# Substitutions in a minibinder against a PIN domain-containing protein

The target is a PIN domain-containing protein.

Target sequence: MNYLLDTHTFLWFLEGNENLSDDARFAIENPNNISFISIASIWEIAIKLNLGKLRLDIKLEELKSEILKNGFEILPLDFEHVIGLSNLEAIHKDPFDRIIISQAICEKCIIISRDSNFNLYKNVNLLW

Starting binder sequence: SEEERRRLRAAMRLINSIVRRGQRRLEKEEREGGGRSEEEINERVKRLIIEAIREAFPDRREALDALLELAAMTDDPLVARLLREVYELLA

Folding the sequences together gives this model.
């Protein structure tokens, strides 16, 4: 199974935060699953750290090492993902959420997110 | 060997999750005055690590090798210690 974590899900997993559902945690932990983190999530994290709106226990420079050591795949931004935004329903306003949704559709990933509004998109599969 | 490297990274993901949840539980026990000690929580964490490593590496020799490689991969002193203790228990 190919999963794409949203930004909150990724951070909750790294922290061991109990806000992460059991089903999400099991899916992310399973060695037979491929878990992706979007470069857009890393970009969002960088912005929020700079604005003082997010706290991490580790430095941003260390985040890449943590991603790779935990066997996450970093999903780069492709032109196809950007084109997919033009067909995306206007349900979410956050540009980071919107690009993550487009990436999941293009790459045929199941999104792991607590945001049940992802179910409103026609071609999105959601796990929580 | 690329397959094996992928399995090791996925196993580290599971192990880090187990240890971080144990740390969160210890913090909760200290905050709420619970009766569980750090030793009790770490013993439970080690048992969960044993289950995880055996599932990821069913062959005993591979499991032992994986534990050593995982202990070398982490720079978290607690994770490294717990992995070495699990190695000693299984060796």
């Amino acid at each position: 199974m190919n999963y794409l974590l949203d930004t909150h899900t990724f951070l909750w997993f790294l922290e061991g935060n109990e806000n992460l559902s059991d089903d999400a945690r099991f899916a992310i932990e399973n060695p037979n699953n491929i878990s992706f983190i979007s470069i857009a999530s890393i970009w969002e994290i960088a912005i929020k750290l700079n604005l003082g709106k997010l706290r991490l226990d580790i430095k941003l420079e260390e985040l890449k090492s943590e991603i790779l050591k935990n066997g996450f795949e970093i999903l780069p931004l492709d032109f196809e993902h950007v084109i997919g935004l033009s067909n995306l329903e206007a349900i979410h306003k956050d540009p980071f959420d919107r690009i993550i949704i487009s990436q999941a559709i293009c790459e045929k990933c199941i999104i792991i997110s607590r945001d049940s509004n992802f179910n409103l998109y026609k071609n999105v599969n959601l796990l929580w | 060997s690329e397959e094996e490297r992928r399995r090791l990274r996925a196993a580290m993901r599971l192990i880090n999750s187990i240890v971080r949840r144990g740390q969160r539980r210890l913090e909760k026990e200290e905050r709420e005055g619970g009766g569980r000690s750090e030793e009790e929580i770490n013993e439970r964490v080690k048992r969960l690590i044993i289950e995880a490593i055996r599932e990821a590496f069913p062959d005993r020799r591979e499991a032992l090798d994986a534990l050593l490689e995982l202990a070398a991969m982490t720079d978290d002193p607690l994770v490294a210690r717990l992995l070495r203790e699990v190695y000693e228990l299984l060796a």

Nothing here is measured: every structure and outcome comes from a computational prediction.

## Arginines along the binder's first helix

Each mutant is made from the best design so far, called the template, and compared with it. Binder R21 lies against target G16 and R25, forming a salt bridge with E29 despite R25's nearby positive charge. Is R21→L predicted to weaken or strengthen association with the target?

Prediction: It weakens it greatly. The mutant has no reliable docked position, probably because leucine cannot pair with E29.

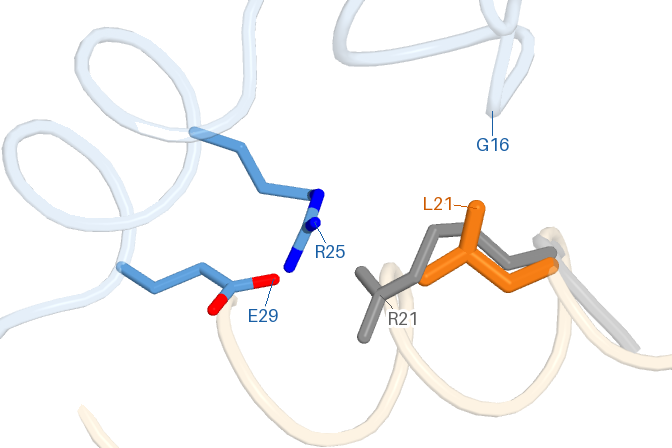
R21→L overlaid on the template's pose near target G16, R25 and E29, with the old side chain gray, the new one orange and target residues blue. Throughout, dashed lines are the polar contacts of just the one model drawn; the text follows the consensus of the predictions, so the two can differ.

Binder R13 rests against target F13, I28, N70 and F72 and hydrogen-bonds to the backbone of I28, N30, N70 and G71. True or false: R13→L is expected to favor binding.

Prediction: False; it strongly disfavors binding, and the placement becomes uncertain. Leucine offers a hydrophobic surface, but none of the hydrogen-bond donors that this site appears to need.

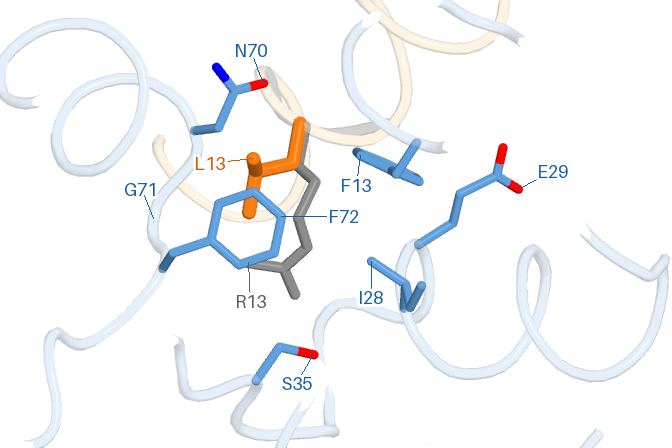
R13→L overlaid on the template's pose near target F13, I28, N70 and F72.

Binder R9 only grazes target L68 through G71. Is the predicted effect of R9→Q on affinity positive, negative, or null?

Prediction: Negative. No dependable arrangement of the complex emerges, a result that the arginine's faint contacts do not explain.

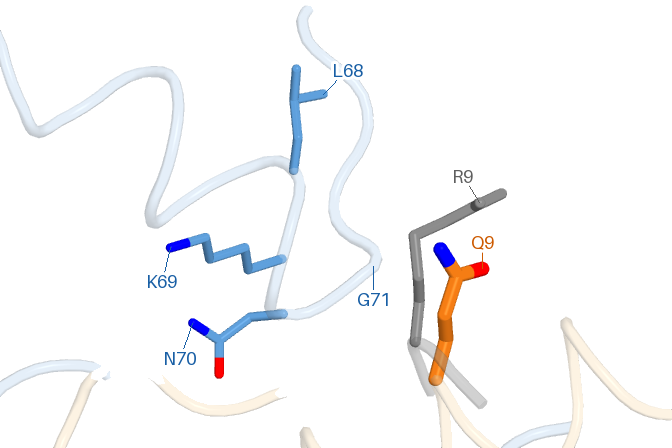
R9→Q beside target L68, K69, N70 and G71.

Binder R7 makes no consistent contact with the target. Is the R7→F mutant expected to be a stronger binder?

Prediction: Yes, much stronger, and it becomes the template. The phenylalanine settles against target P31, which binder A10 also touches, while binder R20 gains contact with target E15. Aromatic rings pack well against proline, so covering P31 plausibly supplies the gain.

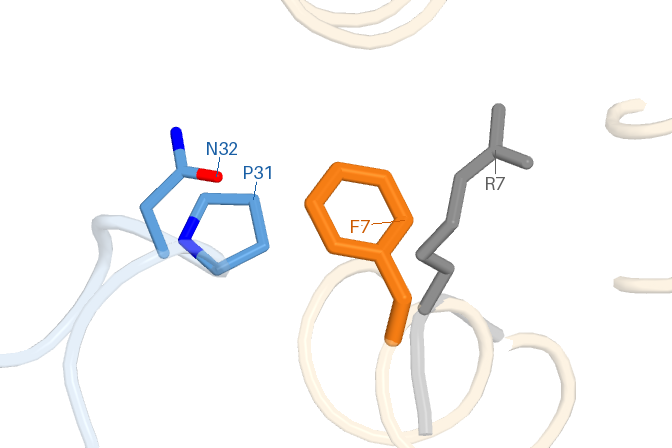
R7→F beside target P31 and N32.

## The middle of the helix

Binder S17 sits against target F13 and E29 and hydrogen-bonds to E29. Does S17→A weaken or strengthen the modelled association?

Prediction: It weakens it sharply, leaving the binder without a well-defined position. Alanine lacks only serine's hydroxyl, which points to the bond with E29 as the important loss.

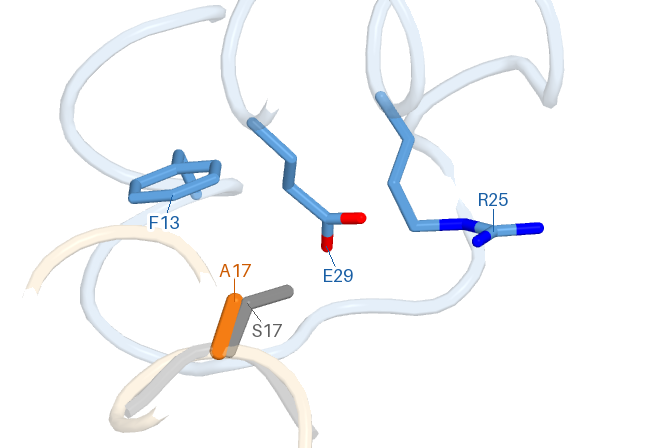
S17→A beside target F13, R25 and E29.

In this template, binder R13 also hydrogen-bonds to the backbone of target N33. True or false: R13→Y is predicted to favor binding.

Prediction: False; it heavily disfavors binding, and the docking is unresolved. A rigid ring with one hydroxyl presumably cannot replace a guanidinium group that reaches several backbone oxygens.

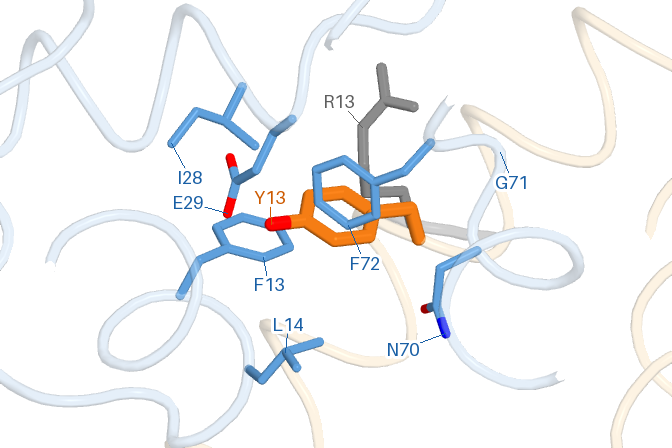
R13→Y overlaid on the template's pose near target F13, I28, N70 and F72.

Binder R20 leans on target E15 and hydrogen-bonds to its backbone. Is the computed effect of R20→Y on affinity positive, negative, or null?

Prediction: Essentially null, so the template stays. The tyrosine lies against target F13 and L14 and hydrogen-bonds to N70. Meanwhile, binder R13 loses its contact with target F13 and its bond to the N70 backbone. The gains and losses may simply cancel.

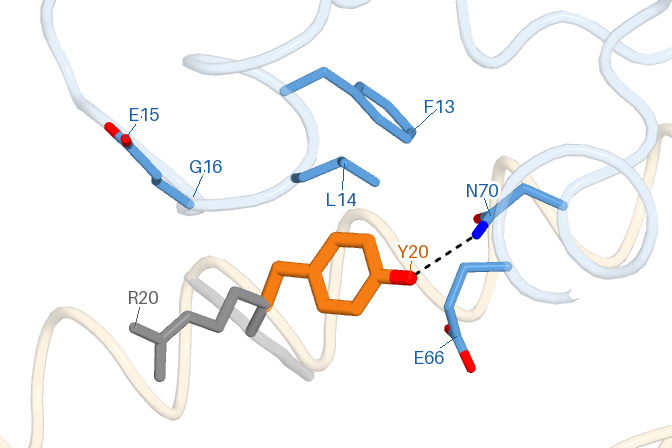
R20→Y beside target F13, L14, E15 and N70.

Binder N16 hydrogen-bonds to target N70. Is N16→S predicted to make a stronger binder?

Prediction: No, a weaker one. Serine still bonds to N70, but binder R13 loses its contact with target I28 and its bond to the N70 backbone, and binder R20 no longer packs against target E15. The shorter side chain may keep its own bond by shifting its neighbors.

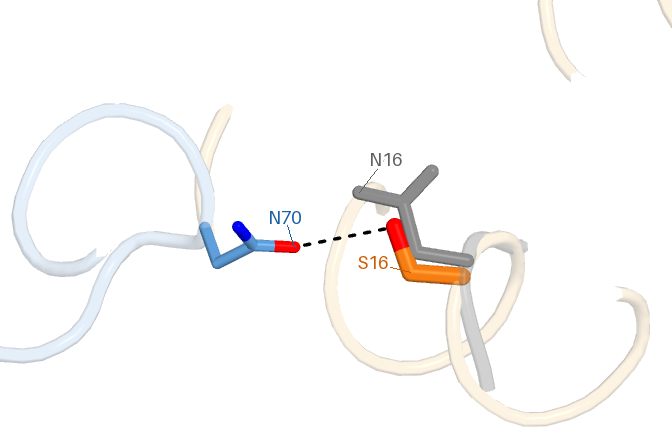
N16→S beside target N70.

## Facing target E29 and G16

Binder L14 rests against target E29. Is L14→R expected to weaken or strengthen the association?

Prediction: It strengthens it, and this mutant becomes the template. Arginine keeps the packing and adds a salt bridge with E29. The charge pairing apparently outweighs a lost contact between binder R13 and target I28.

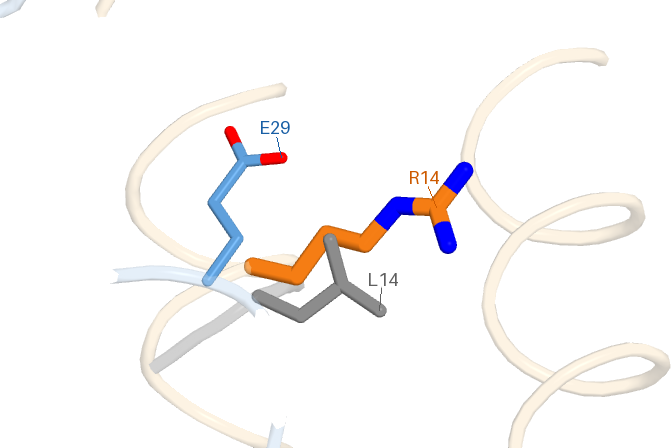
L14→R beside target E29.

Binder S17 still touches target F13 and donates its hydrogen bond to E29. True or false: S17→H is predicted to favor binding.

Prediction: False; it disfavors binding by a wide margin. Histidine bonds to the backbone of target F13 and packs against F13, G16 and R25, but gives up E29. Binder R21 loses its salt bridge with E29 too. The larger ring seems to disrupt the arrangement around this glutamate, and new contacts elsewhere do not compensate.

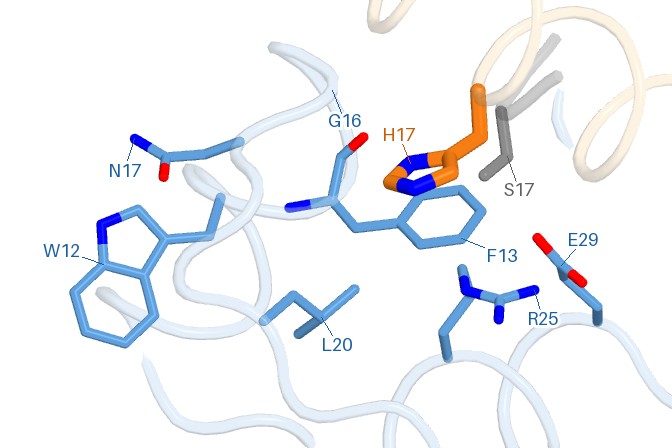
S17→H beside target F13, G16, R25 and E29.

Binder R24 lies across target G16 and N17. Is the modelled effect of R24→N on affinity positive, negative, or null?

Prediction: Positive, and the substitution is carried forward. Asparagine hydrogen-bonds to the backbone of target E15 and G16, while binder R20 trades a backbone bond with target L14 for one with E15. A short amide appears well matched to the exposed backbone where the target's helix gives way to a loop.

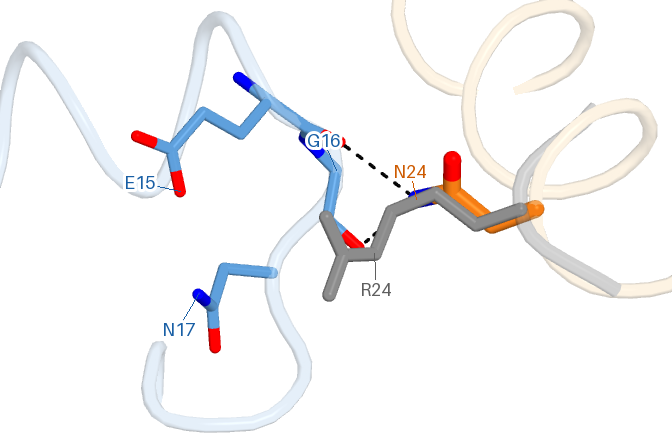
R24→N beside target E15, G16 and N17.

## Contacts with the target's backbone

Binder R13 now packs against target F13, N70 and F72, with backbone bonds to I28, N30, N33, N70 and G71. Is R13→Q expected to give a stronger binder?

Prediction: No, a far weaker one, with no trustworthy placement. Glutamine can donate hydrogen bonds, but it is shorter and uncharged, and probably cannot span this set of backbone oxygens.

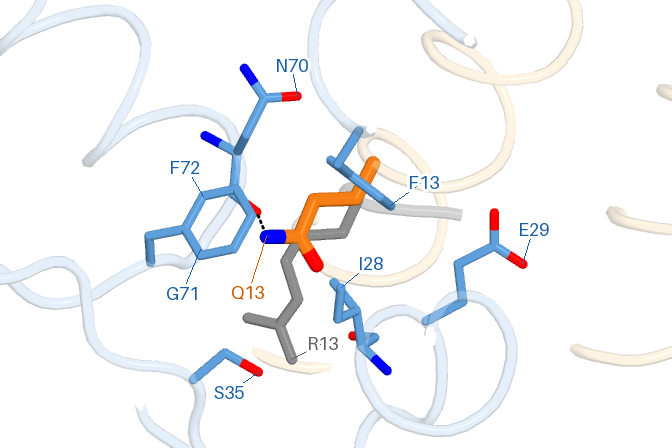
R13→Q beside target F13, I28, N70 and F72.

Binder R13 thus links the target's loop around N30 with its segment around G71. Is R13→N predicted to weaken or strengthen the association?

Prediction: It weakens it severely, and the binder's position is again uncertain. Asparagine has even less reach than glutamine, so polarity alone seems insufficient here.

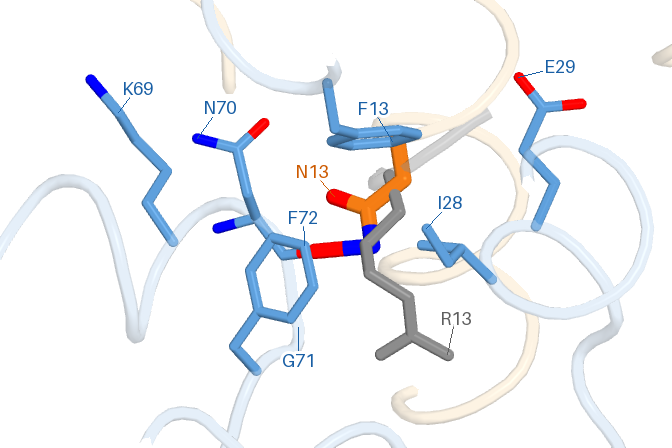
R13→N beside target F13, I28, N70 and G71.

Binder N24 hydrogen-bonds to the backbone of target E15 and G16. True or false: N24→A is expected to favor binding.

Prediction: False; it strongly disfavors binding. Alanine makes neither bond and merely brushes G16, although binder R20 gains contact there. This suggests that asparagine's advantage over arginine comes from its amide, and that smaller size is not enough.

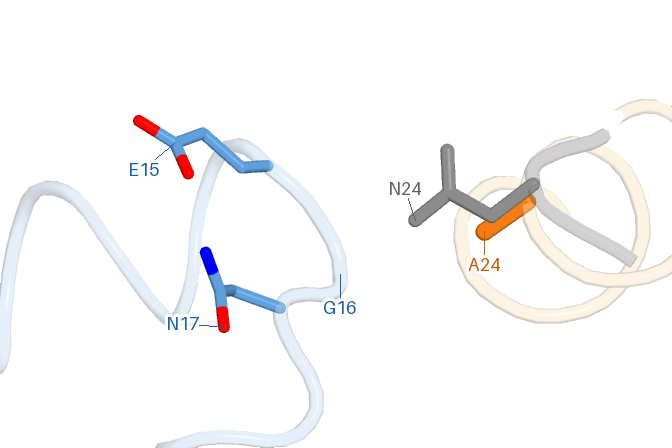
N24→A beside target E15, G16 and N17.

## Around target E29 and I28

Binder R21 still lies against target G16 and R25 and pairs with E29. Is the predicted effect of R21→Y on affinity positive, negative, or null?

Prediction: Strongly negative, with no convincing docked structure. Tyrosine, like leucine, removes both the like-charge encounter with R25 and the salt bridge with E29. The salt bridge appears to matter more.

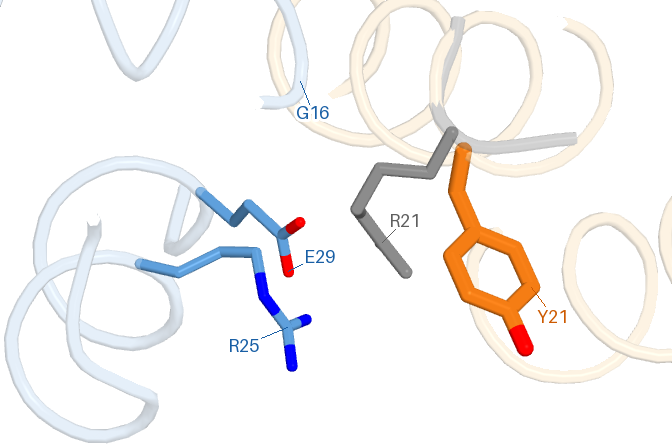
R21→Y overlaid on the template's pose near target G16, R25 and E29.

Binder R14 packs against target E29 and forms a salt bridge with it. Is R14→L, which restores the starting residue, modelled as a stronger binder?

Prediction: No, a weaker one. Leucine still touches E29, and binder R13 regains target I28, but the salt bridge is gone. The reversal supports charge pairing as arginine's contribution.

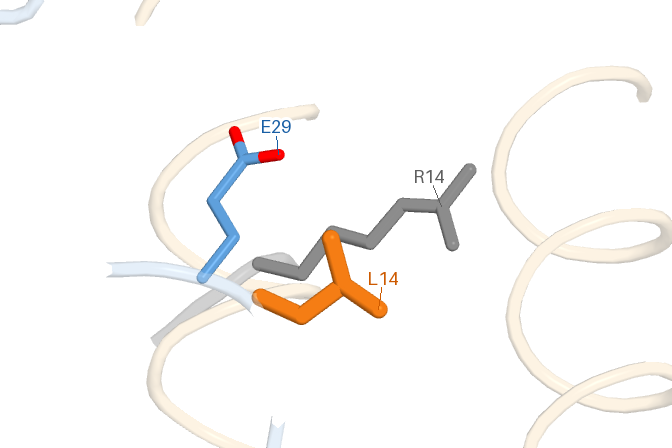
R14→L beside target E29.

With binder R14 still paired to target E29 in the template, is R14→Y expected to weaken or strengthen the association?

Prediction: It weakens it greatly. Tyrosine packs against E29 but cannot offer it a positive charge. The contacts do not show why it fares worse than leucine.

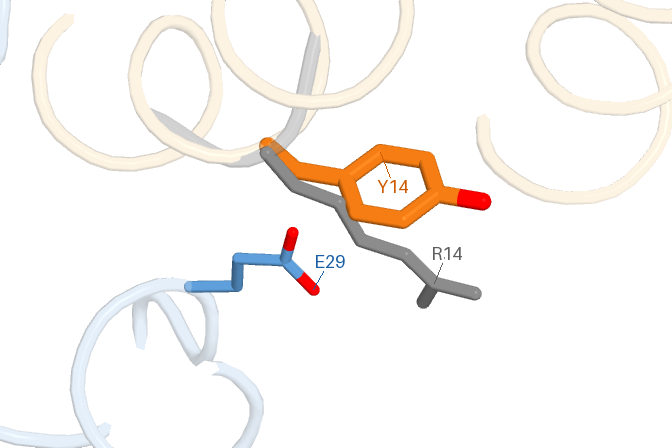
R14→Y beside target E29.

Binder R13 retains its packing against target F13, N70 and F72 and its network of backbone bonds. True or false: R13→A is predicted to favor binding.

Prediction: False; it strongly disfavors binding, and the complex has no settled arrangement. A methyl group presumably supplies neither the reach nor the hydrogen bonding required.

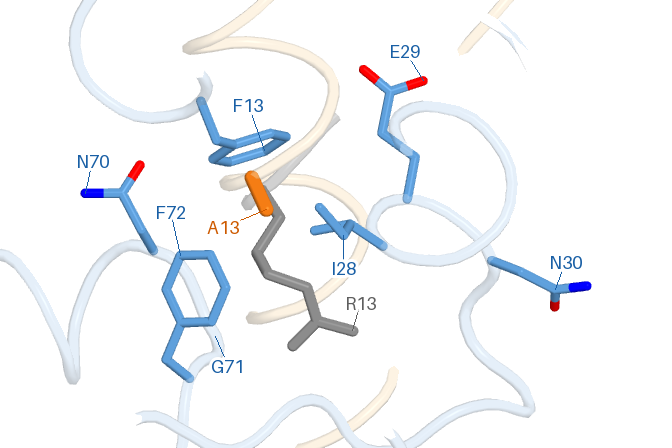
R13→A beside target F13, I28, N30, N70 and F72.

## What the target wants from a binder

The best design combines R7→F, L14→R and R24→N. It has a confidently modelled interface and is predicted to bind far better than the starting design.

Final binder sequence: SEEERRFLRAAMRRINSIVRRGQNRLEKEEREGGGRSEEEINERVKRLIIEAIREAFPDRREALDALLELAAMTDDPLVARLLREVYELLA

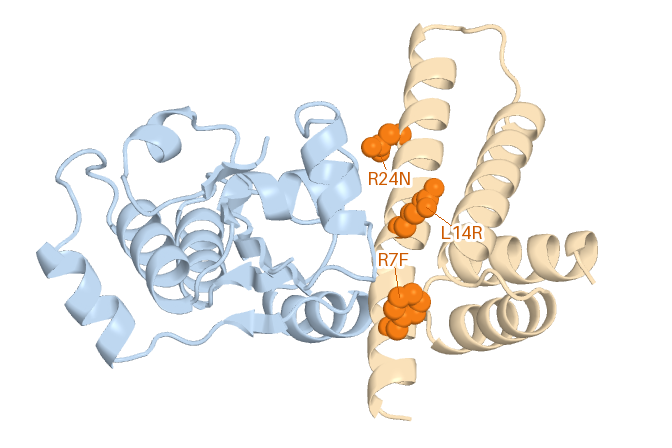
The whole final complex, with the target pale blue, the binder pale orange and the side chains that differ from the start as orange spheres.

The predictions favor an interface carried by the binder's first helix and anchored by R13, whose long, charged side chain bonds to the target's backbone while packing against target F13, N70 and F72. They also favor surrounding target E29 with positive charges at binder positions 14 and 21 and a small hydroxyl at 17.

At the edges, they favor an aromatic ring at binder position 7 against target P31 and a short amide at 24 for the backbone of target E15 and G16. Binder position 16 prefers asparagine to serine beside target N70, while position 20 accepts arginine or tyrosine. Binder A10 on target P31 and the salt bridge from binder D75 to target K69 are present but untested.

The substitutions to avoid, according to the predictions, are those that replace binder R13, remove a charged or hydrogen-bonding partner from target E29, or strip the amide from binder N24. Even a side chain with little visible contact, such as binder R9, may be costly to change.